Side-chain swaps in a minibinder designed against N-alpha-acetyltransferase 60

The target was N-alpha-acetyltransferase 60 from Agaricineae, possibly a single domain of it.

Target sequence: MSRLDDILVQPLTSRDLPNVRDLHSKVLPVSYPPSFFLQLLVIPTRTCLIAYKRGHPKQPLGFISAAIQKPSVLKCLISGSSEDPPLVSSVPRDSDLSKPCLEILTLGVLPSYQQRGLARLLVQRMVDNLGGLCAMNSLVDGVLIYANVSTSNTQALTFYKRMGMVISSEVIKNLYRTLSYGSKDAYLVIGIL

Starting binder sequence: MSSNRSEIDIDDLLYLLRNGRVYYIDDERIPFRPEEDAFRFKLEDDDAVYVYYPDDDRIYRYD

Predicted structure:
Amino acid sequence: MSRLDDILVQPLTSRDLPNVRDLHSKVLPVSYPPSFFLQLLVIPTRTCLIAYKRGHPKQPLGFISAAIQKPSVLKCLISGSSEDPPLVSSVPRDSDLSKPCLEILTLGVLPSYQQRGLARLLVQRMVDNLGGLCAMNSLVDGVLIYANVSTSNTQALTFYKRMGMVISSEVIKNLYRTLSYGSKDAYLVIGIL
Amino acid sequence: MSSNRSEIDIDDLLYLLRNGRVYYIDDERIPFRPEEDAFRFKLEDDDAVYVYYPDDDRIYRYD
């Protein structure tokens, strides 16, 4: 906590967009079009949280963007990624799949602020924000979360494992069409937090 | 809807947004096609209504 005591996490506003778009391009290999950021502002089920250093509101240090998804979306991803019986044992319980879930769309931290727990803080704040925004996720068993992670992004895969999430055995081919570096293939990462 | 409609460039809209807030509205004066996902909103200090159609990646301004 003392490493993060000068960090503020706040919802994205339109004033943040130029700096947040810039940070996305610096820390992620995927090129995000203008419509991606418009959607974060105008689609009610999409949310973006930005981390700033106290007293420096124009210098974002990290971000998380996420979407509240219908239960059927994750069910389709699990079924489509593998149809063989072994994945039945790894499927979340049916009661978990009947609730809305959180898709992490982007998660990034400025390299000079990595290894301080900021990514974990951002994920936890997004989970809290979902609970405050959606009474359906009000409680008791945590929030079902998933993300697509490039197969070459070992840092992100390690991070999600340490958060308690499970990485799919199957690879989603060519998920990332505009990737400037790294693998266009992805793993599905799933957990309840 | 009988009001004027013009298509807006998304980058131009993002520029306008950098100085204002977005308010979600459900306004019956705006044509709604139930088979299309659409997001209707207003900007601070702007009487116009904006409608974003994510499937087409198009946005319209209605006066």
């Amino acid at each position: 906590m003392s490493r993060l005591d000068d960090i503020l996490v706040q919802p994205l506003t339109s004033r943040d967009l130029p700096n947040v778009r810039d940070l996305h391009s610096k820390v992620l290999p995927v090129s995000y079009p203008p419509s991606f950021f418009l959607q974060l502002l105008v689609i009610p089920t999409r949310t973006c949280l930005i981390a700033y250093k106290r007293g420096h509101p124009k210098q974002p240090l990290g971000f998380i963007s996420a979407a509240i998804q219908k239960p059927s979306v994750l069910k389709c991803l699990i079924s489509g990624s593998s149809e063989d019986p072994p994945l039945v044992s790894s499927v979340p319980r049916d009661s978990d799949l009947s609730k809305p879930c959180l898709e992490i769309l982007t998660l990034g931290v400025l390299p000079s602020y990595q290894q301080r727990g900021l990514a974990r803080l951002l994920v936890q704040r997004m989970v809290d924000n979902l609970g405050g925004l959606c009474a359906m996720n009000s409680l008791v068993d945590g929030v079902l979360i998933y993300a697509n992670v490039s197969t070459s992004n070992t840092q992100a895969l390690t991070f999600y494992k340490r958060m308690g999430m499970v990485i799919s055995s199957e690879v989603i081919k060519n998920l990332y069409r505009t990737l400037s570096y790294g693998s266009k293939d992805a793993y599905l990462v799933i957990g309840i937090l | 809807m009988s009001s004027n409609r013009s298509e807006i460039d998304i980058d131009d809209l993002l520029y306008l947004l950098r100085n204002g807030r977005v308010y979600y509205i459900d306004d019956e004066r705006i044509p709604f096609r139930p088979e299309e996902d659409a997001f209707r909103f207003k900007l601070e200090d702007d009487d116009a209504v904006y409608v974003y159609y994510p499937d087409d990646d198009r946005i319209y301004r209605y006066d």

All structures and binding outcomes below were computed, and none was checked by experiment.

The first round swapped L to Q at position 14 and L to F at position 17, and the variant was predicted to bind about as well as the starting design. In the binder's first helix, L14 had lain against target P34 and L38, whereas Q14 hydrogen-bonded to target R21. Position 17 traded a backbone hydrogen bond with target S14 for packing against target L17, L38 and L41. Binder D11 lost its salt bridge to target R21. Gains and losses may have cancelled, and the starting design was kept.

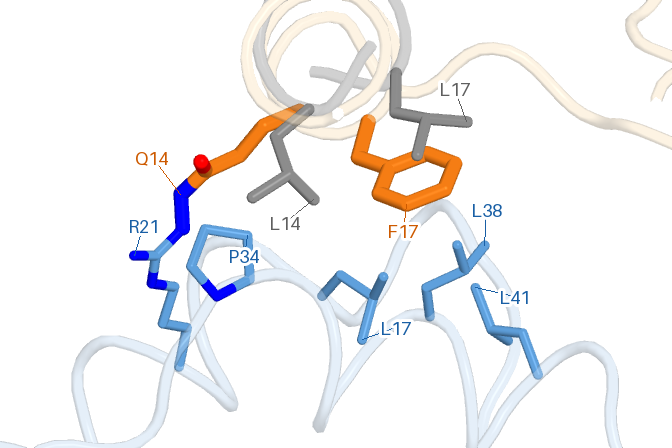
L to Q at 14 and L to F at 17 near target R21, L38 and L41, with old side chains gray, new ones orange and target residues blue. Dashes in these pictures mark polar contacts in a single prediction; the text goes by what most predictions agree on, which may be fewer bonds.

In round 2 the binder took on D to Y at position 11, L to Y at position 14 and L to Y at position 17, and its predicted engagement with the target was impaired. The variant could not be placed reliably. Three bulky rings on one helix face may have crowded the surface around target P34 and L38, and tyrosine lacked the charge that had paired binder D11 with target R21.

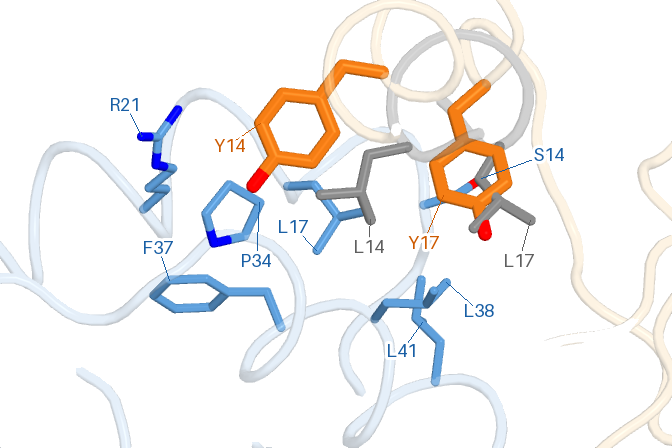
L to Y at 14 and 17 near target S14, R21, P34 and L38.

With R to A at position 18 and P to V at position 54, the round 3 variant was predicted to outperform the starting design by a wide margin. Binder R18, in the first helix, had only grazed target S14, R15 and P18, whereas A18 settled against P18. Removing a long, positive side chain near target R15 plausibly eased both crowding and repulsion. Loop position 54 stayed peripheral, with valine brushing target Q39 and I43. Neither swap was tested alone, and both were carried forward.

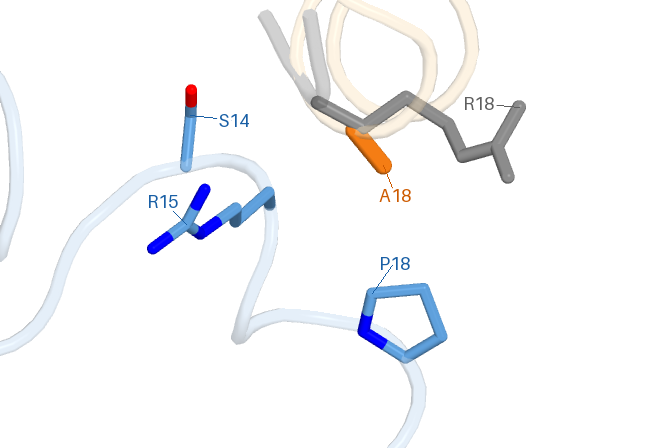
R to A at 18 beside target S14, R15 and P18.

Following Y to R at position 23, I to V at position 25 and E to D at position 44 in round 4, the binder was expected to hold the target much less tightly. In the best design so far, Y23 on the second strand lay against target L41 and hydrogen-bonded to its backbone, while binder I25 rested on target V42. Neither replacement kept a stable contact, suggesting that a charged chain and a shorter branch covered this nonpolar patch poorly. Loop position 44 made no lasting contact in either form.

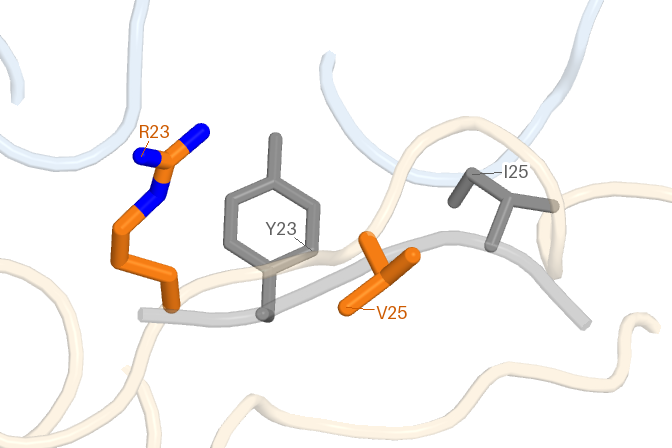
Y to R at 23 and I to V at 25, with the old binder laid onto the new pose.

Round 5, L to M at position 14 with L to G at position 17, was a large predicted loss for binding. Binder L14 had nestled among target L17, P34 and L38, but the variant had no dependable binding mode. Methionine is nonpolar but more flexible than leucine, and glycine tends to destabilize helices, so the pair may have loosened the main binding helix.

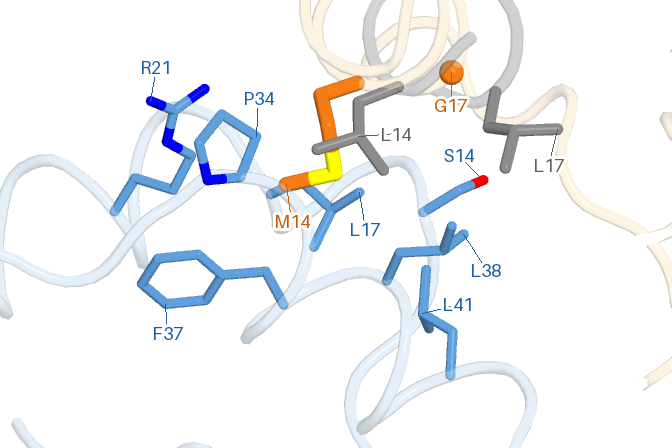
L to M at 14 and L to G at 17 near target L17, P34 and L38.

When D to I at position 11 and E to D at position 35 were introduced in round 6, modelled binding was greatly weakened. Binder I11 still touched target P34 but could not form a salt bridge with R21, and binder loop position 35 lost a faint contact with target K70. The missing bridge may have mattered, although round 1 had lost it without a net penalty while giving R21 another polar partner.

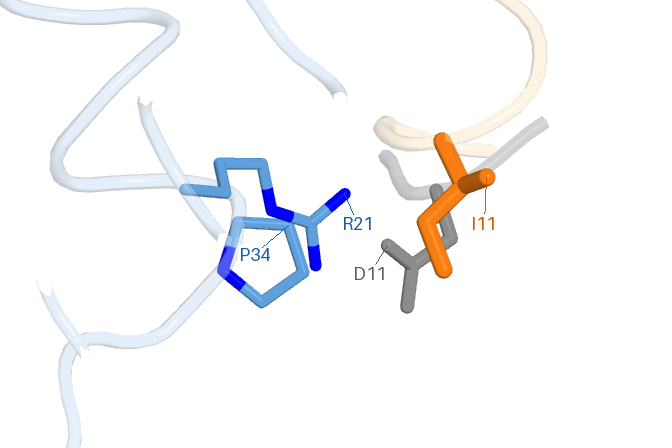
D to I at 11 beside target R21 and P34.

Round 7 combined L to V at position 14, L to I at position 17 and Y to R at position 52. Versus the best design so far, this was predicted to be a far weaker binder. Its placement on the target was uncertain. Binder Y52, on the fourth strand, had covered target S35, L38 and Q39 and hydrogen-bonded to Q39, a role arginine might fill poorly. Valine and isoleucine also favor helices less than leucine does.

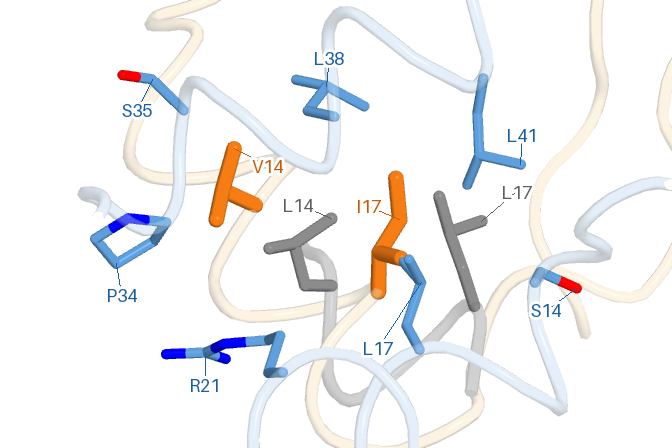
L to V at 14 and L to I at 17 near target L17, P34, L38 and L41.

Once the binder took on L to R at position 14, A to G at position 18 and P to L at position 34 in round 8, its expected engagement was severely impaired. No trustworthy complex emerged. Arginine probably brought positive charge into a nonpolar site near target R21, and glycine removed the methyl group that had met target P18. Binder P34, in a loop, had only skimmed target K70.

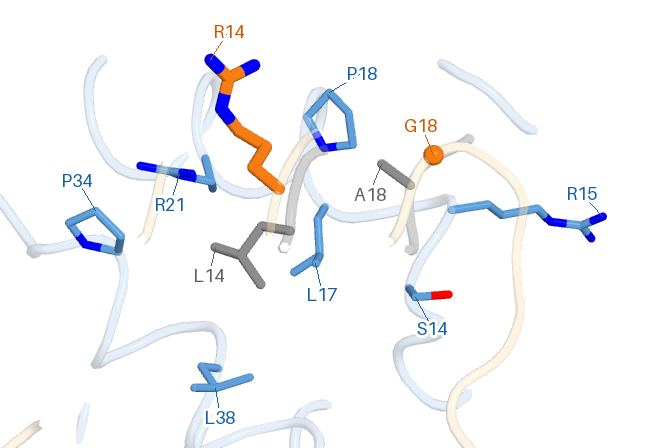
L to R at 14 and A to G at 18, laid onto the earlier pose near target P18, R21 and L38.

Round 9 swapped A to L at position 18 and E to D at position 35, leaving the best design so far much the better predicted binder. Leucine still reached target P18, but binder I10 lost target L38 and binder D11 lost its salt bridge. The larger side chain may have displaced the helix. However, the position 35 swap again gave up target K70, and could have contributed both here and in round 6.

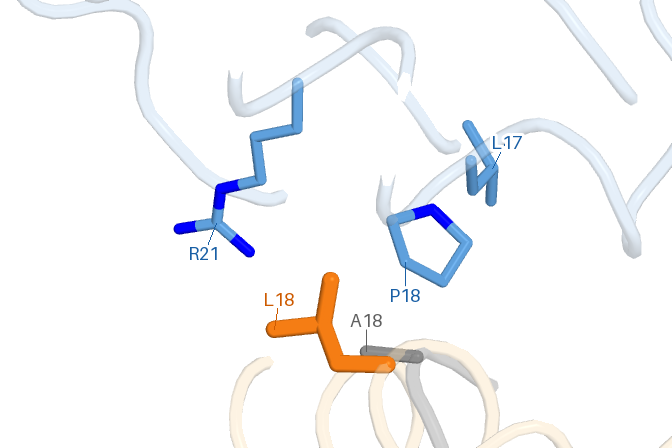
A to L at 18 near target L17, P18 and R21.

Following D to E at position 12, R to E at position 29 and I to V at position 59 in round 10, the binder was predicted to bind more tightly. The contacts did not explain this. Helix position 12 and loop position 29 had no persistent target partner before or after, and position 59, on the fifth strand, remained at the fringe of target L38. A more negative charge might have suited a site bearing target R15 and R21. All three swaps were carried forward.

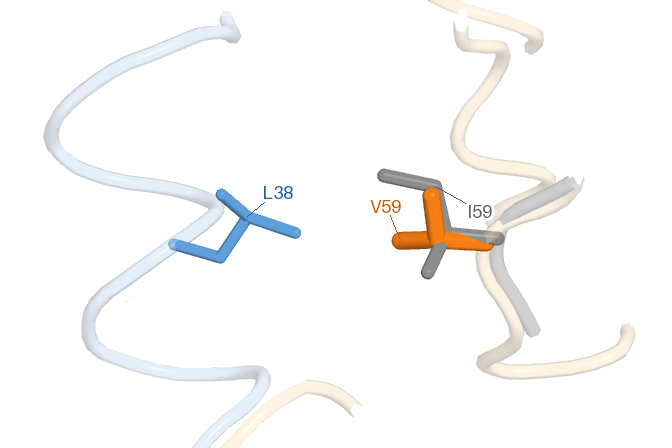
I to V at 59 near target L38.

In round 11, D to P at position 9, N to S at position 19 and E to D at position 44 amounted to a large computed loss for binding. Positions 9 and 44 stayed clear of the target, and position 19 still only brushed target R15. Elsewhere, binder L14 gained contact with target R21, but binder Y23 lost its hydrogen bond to target L41. The effect was probably indirect, perhaps through proline constraining the loop before the first helix.

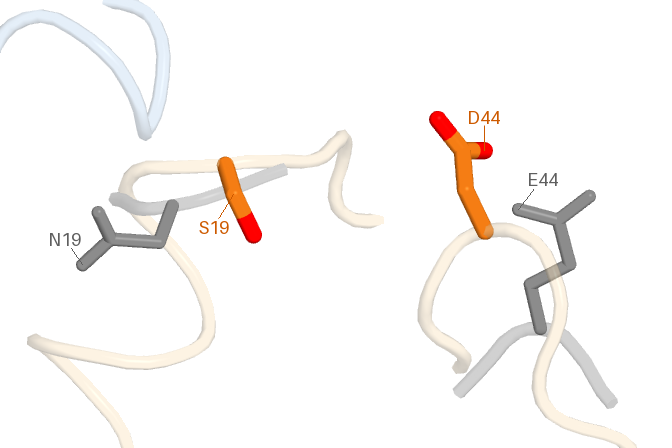
N to S at 19 and E to D at 44, with no target residue close enough to draw.

When M to S at position 1 and Y to Q at position 24 were introduced in round 12, predicted binding was weakened. Position 1 stayed off the interface. Binder Y24 had no regular target contact in the best design so far, whereas Q24 hydrogen-bonded to the backbone of target L41 and met V42 and P44. Its neighbors Y23 and I25 lost their contacts, suggesting that the strand had shifted to a less favorable position.

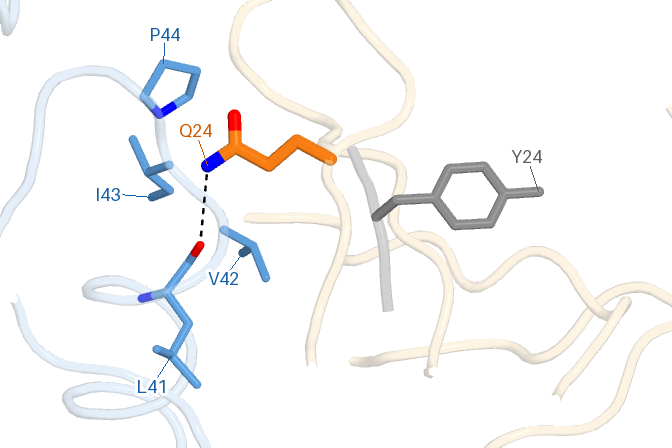
Y to Q at 24 beside target L41, V42, I43 and P44.

Round 13 made L to Q at position 17, I to W at position 25 and F to V at position 39. Versus the best design so far, the variant was probably much the weaker binder in the model. Binder Q17 kept the backbone hydrogen bond with target S14, and W25 still met target V42. On the third strand, V39 touched target V42 and I43, whereas F39 had covered I43 and P44. Binder Y23 lost its hydrogen bond, so redistributing bulk may have unsettled the sheet's fit.

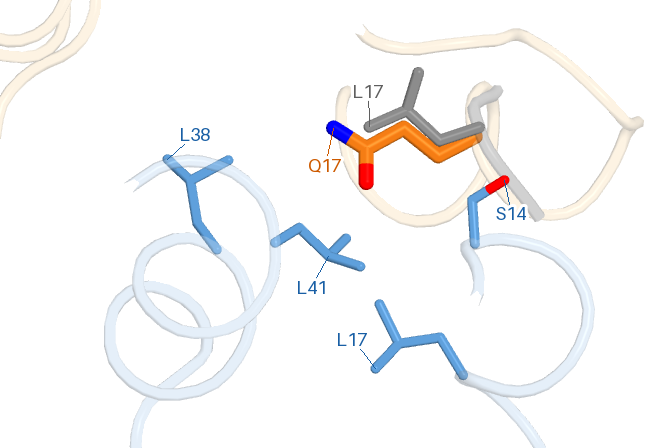
L to Q at 17 near target S14, L17, L38 and L41.

With L to R at position 17 and E to F at position 36 in round 14, engagement was predicted to be strongly impaired. Binder R17 lost the hydrogen bond to target S14, while loop position 36 remained unengaged. Binder residues 18 to 20 gained backbone hydrogen bonds to target S14 or R15, but binder L13 left target L38 and binder Y23 left target L41. The pose seemingly traded away valuable nonpolar packing.

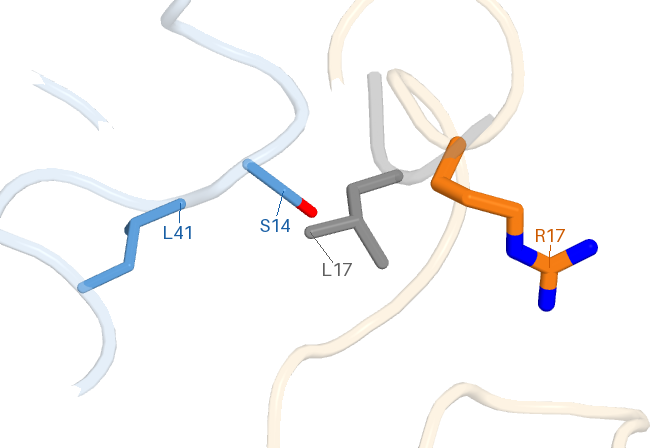
L to R at 17 near target S14 and L41.

After L to K at position 14, Y to E at position 23 and F to Y at position 39 in round 15, the best design so far remained by far the better predicted binder. The variant's docking was unresolved. Charges replaced side chains that had covered target L38 and L41, and a hydroxyl was added to the ring facing target I43 and P44. All could be costly to bury.

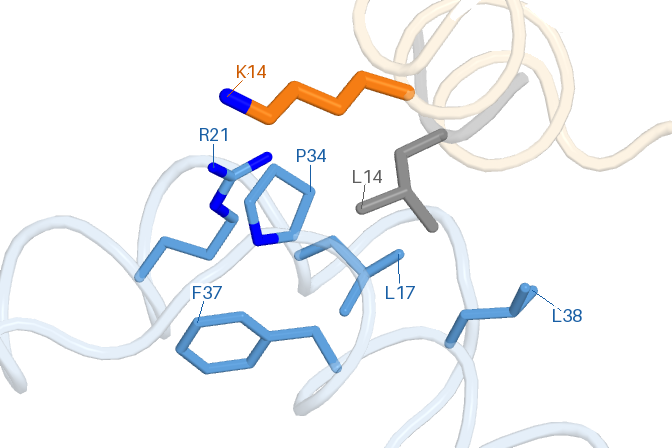
L to K at 14, laid onto the earlier pose near target L17, R21, P34 and L38.

Following S to N at position 2 and Y to Q at position 24 in round 16, the binder was expected to bind less tightly. Neither position held a consistent target contact before or after. Binder F39 gained target V42, but binder I25 lost it, again hinting at a disturbed second strand.

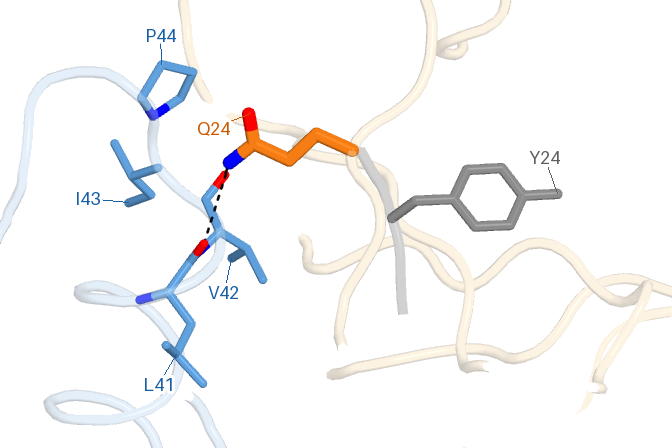
Y to Q at 24 near target L41, V42, I43 and P44.

Round 17, Y to Q at position 24 with R to A at position 40, was a predicted loss for binding. Binder Q24 hydrogen-bonded to the backbone of target V42 and touched P44, while strand position 40 stayed out of contact. Binder Y23 and I25 both disengaged. Every Q24 variant had lost the contact between I25 and target V42, which suggested a supporting role for Y24, although the swap was never tested alone.

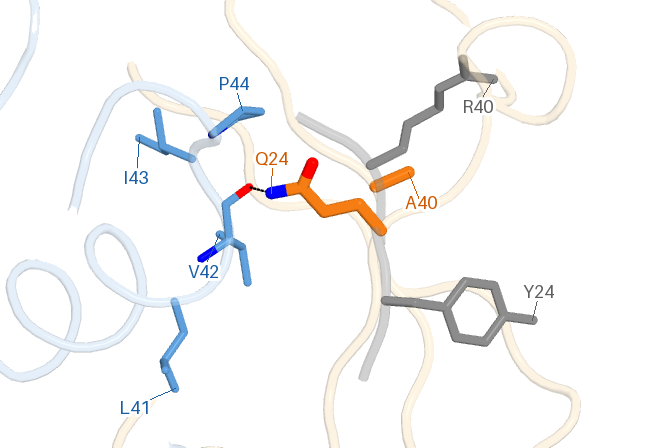
Y to Q at 24 and R to A at 40 near target L41, V42 and P44, with the old binder laid onto the new pose.

The best design overall came from round 10. It carried D to E at position 12, R to A at 18, R to E at 29, P to V at 54 and I to V at 59. Its interface was modelled with confidence, and its predicted binding was far better than that of the start.

Final binder sequence: MSSNRSEIDIDELLYLLANGRVYYIDDEEIPFRPEEDAFRFKLEDDDAVYVYYVDDDRVYRYD

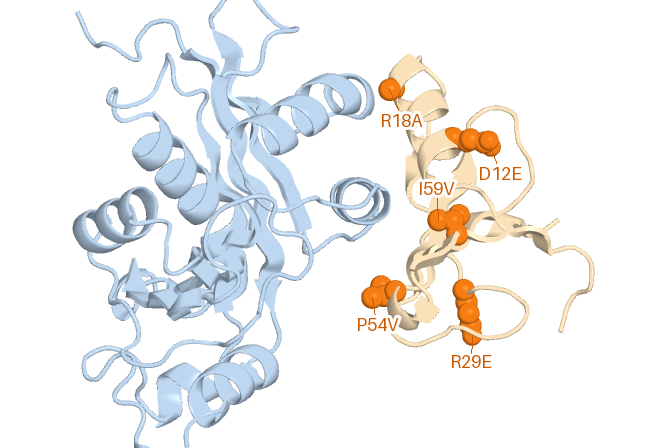
The final complex, with the target pale blue, the binder pale orange and side chains differing from the start as orange spheres.

For this target, the predictions favored a mostly nonpolar face with polar partners at its edges. On the binder's helix, that meant aliphatic I10, L13 and L14 around target L38, acidic D11 opposite target R21, L17 with its backbone bond to target S14, and a small alanine at 18 against target P18. Q14 paired with F17 was a comparable alternative. On the sheet, they favored aromatic Y23 at target L41, hydrophobic I25 and F41 at V42, F39 over I43 and P44, Y52 at L38 and Q39, and D57 hydrogen-bonding to S35.

The predictions disfavored variants with charges at binder positions 14, 17, 23 or 52, glycine or several added rings in the helix, leucine at 18, or glutamine at 24, though each came with other swaps. New hydrogen bonds did not appear to repay the loss of packing on target L38, L41 and V42.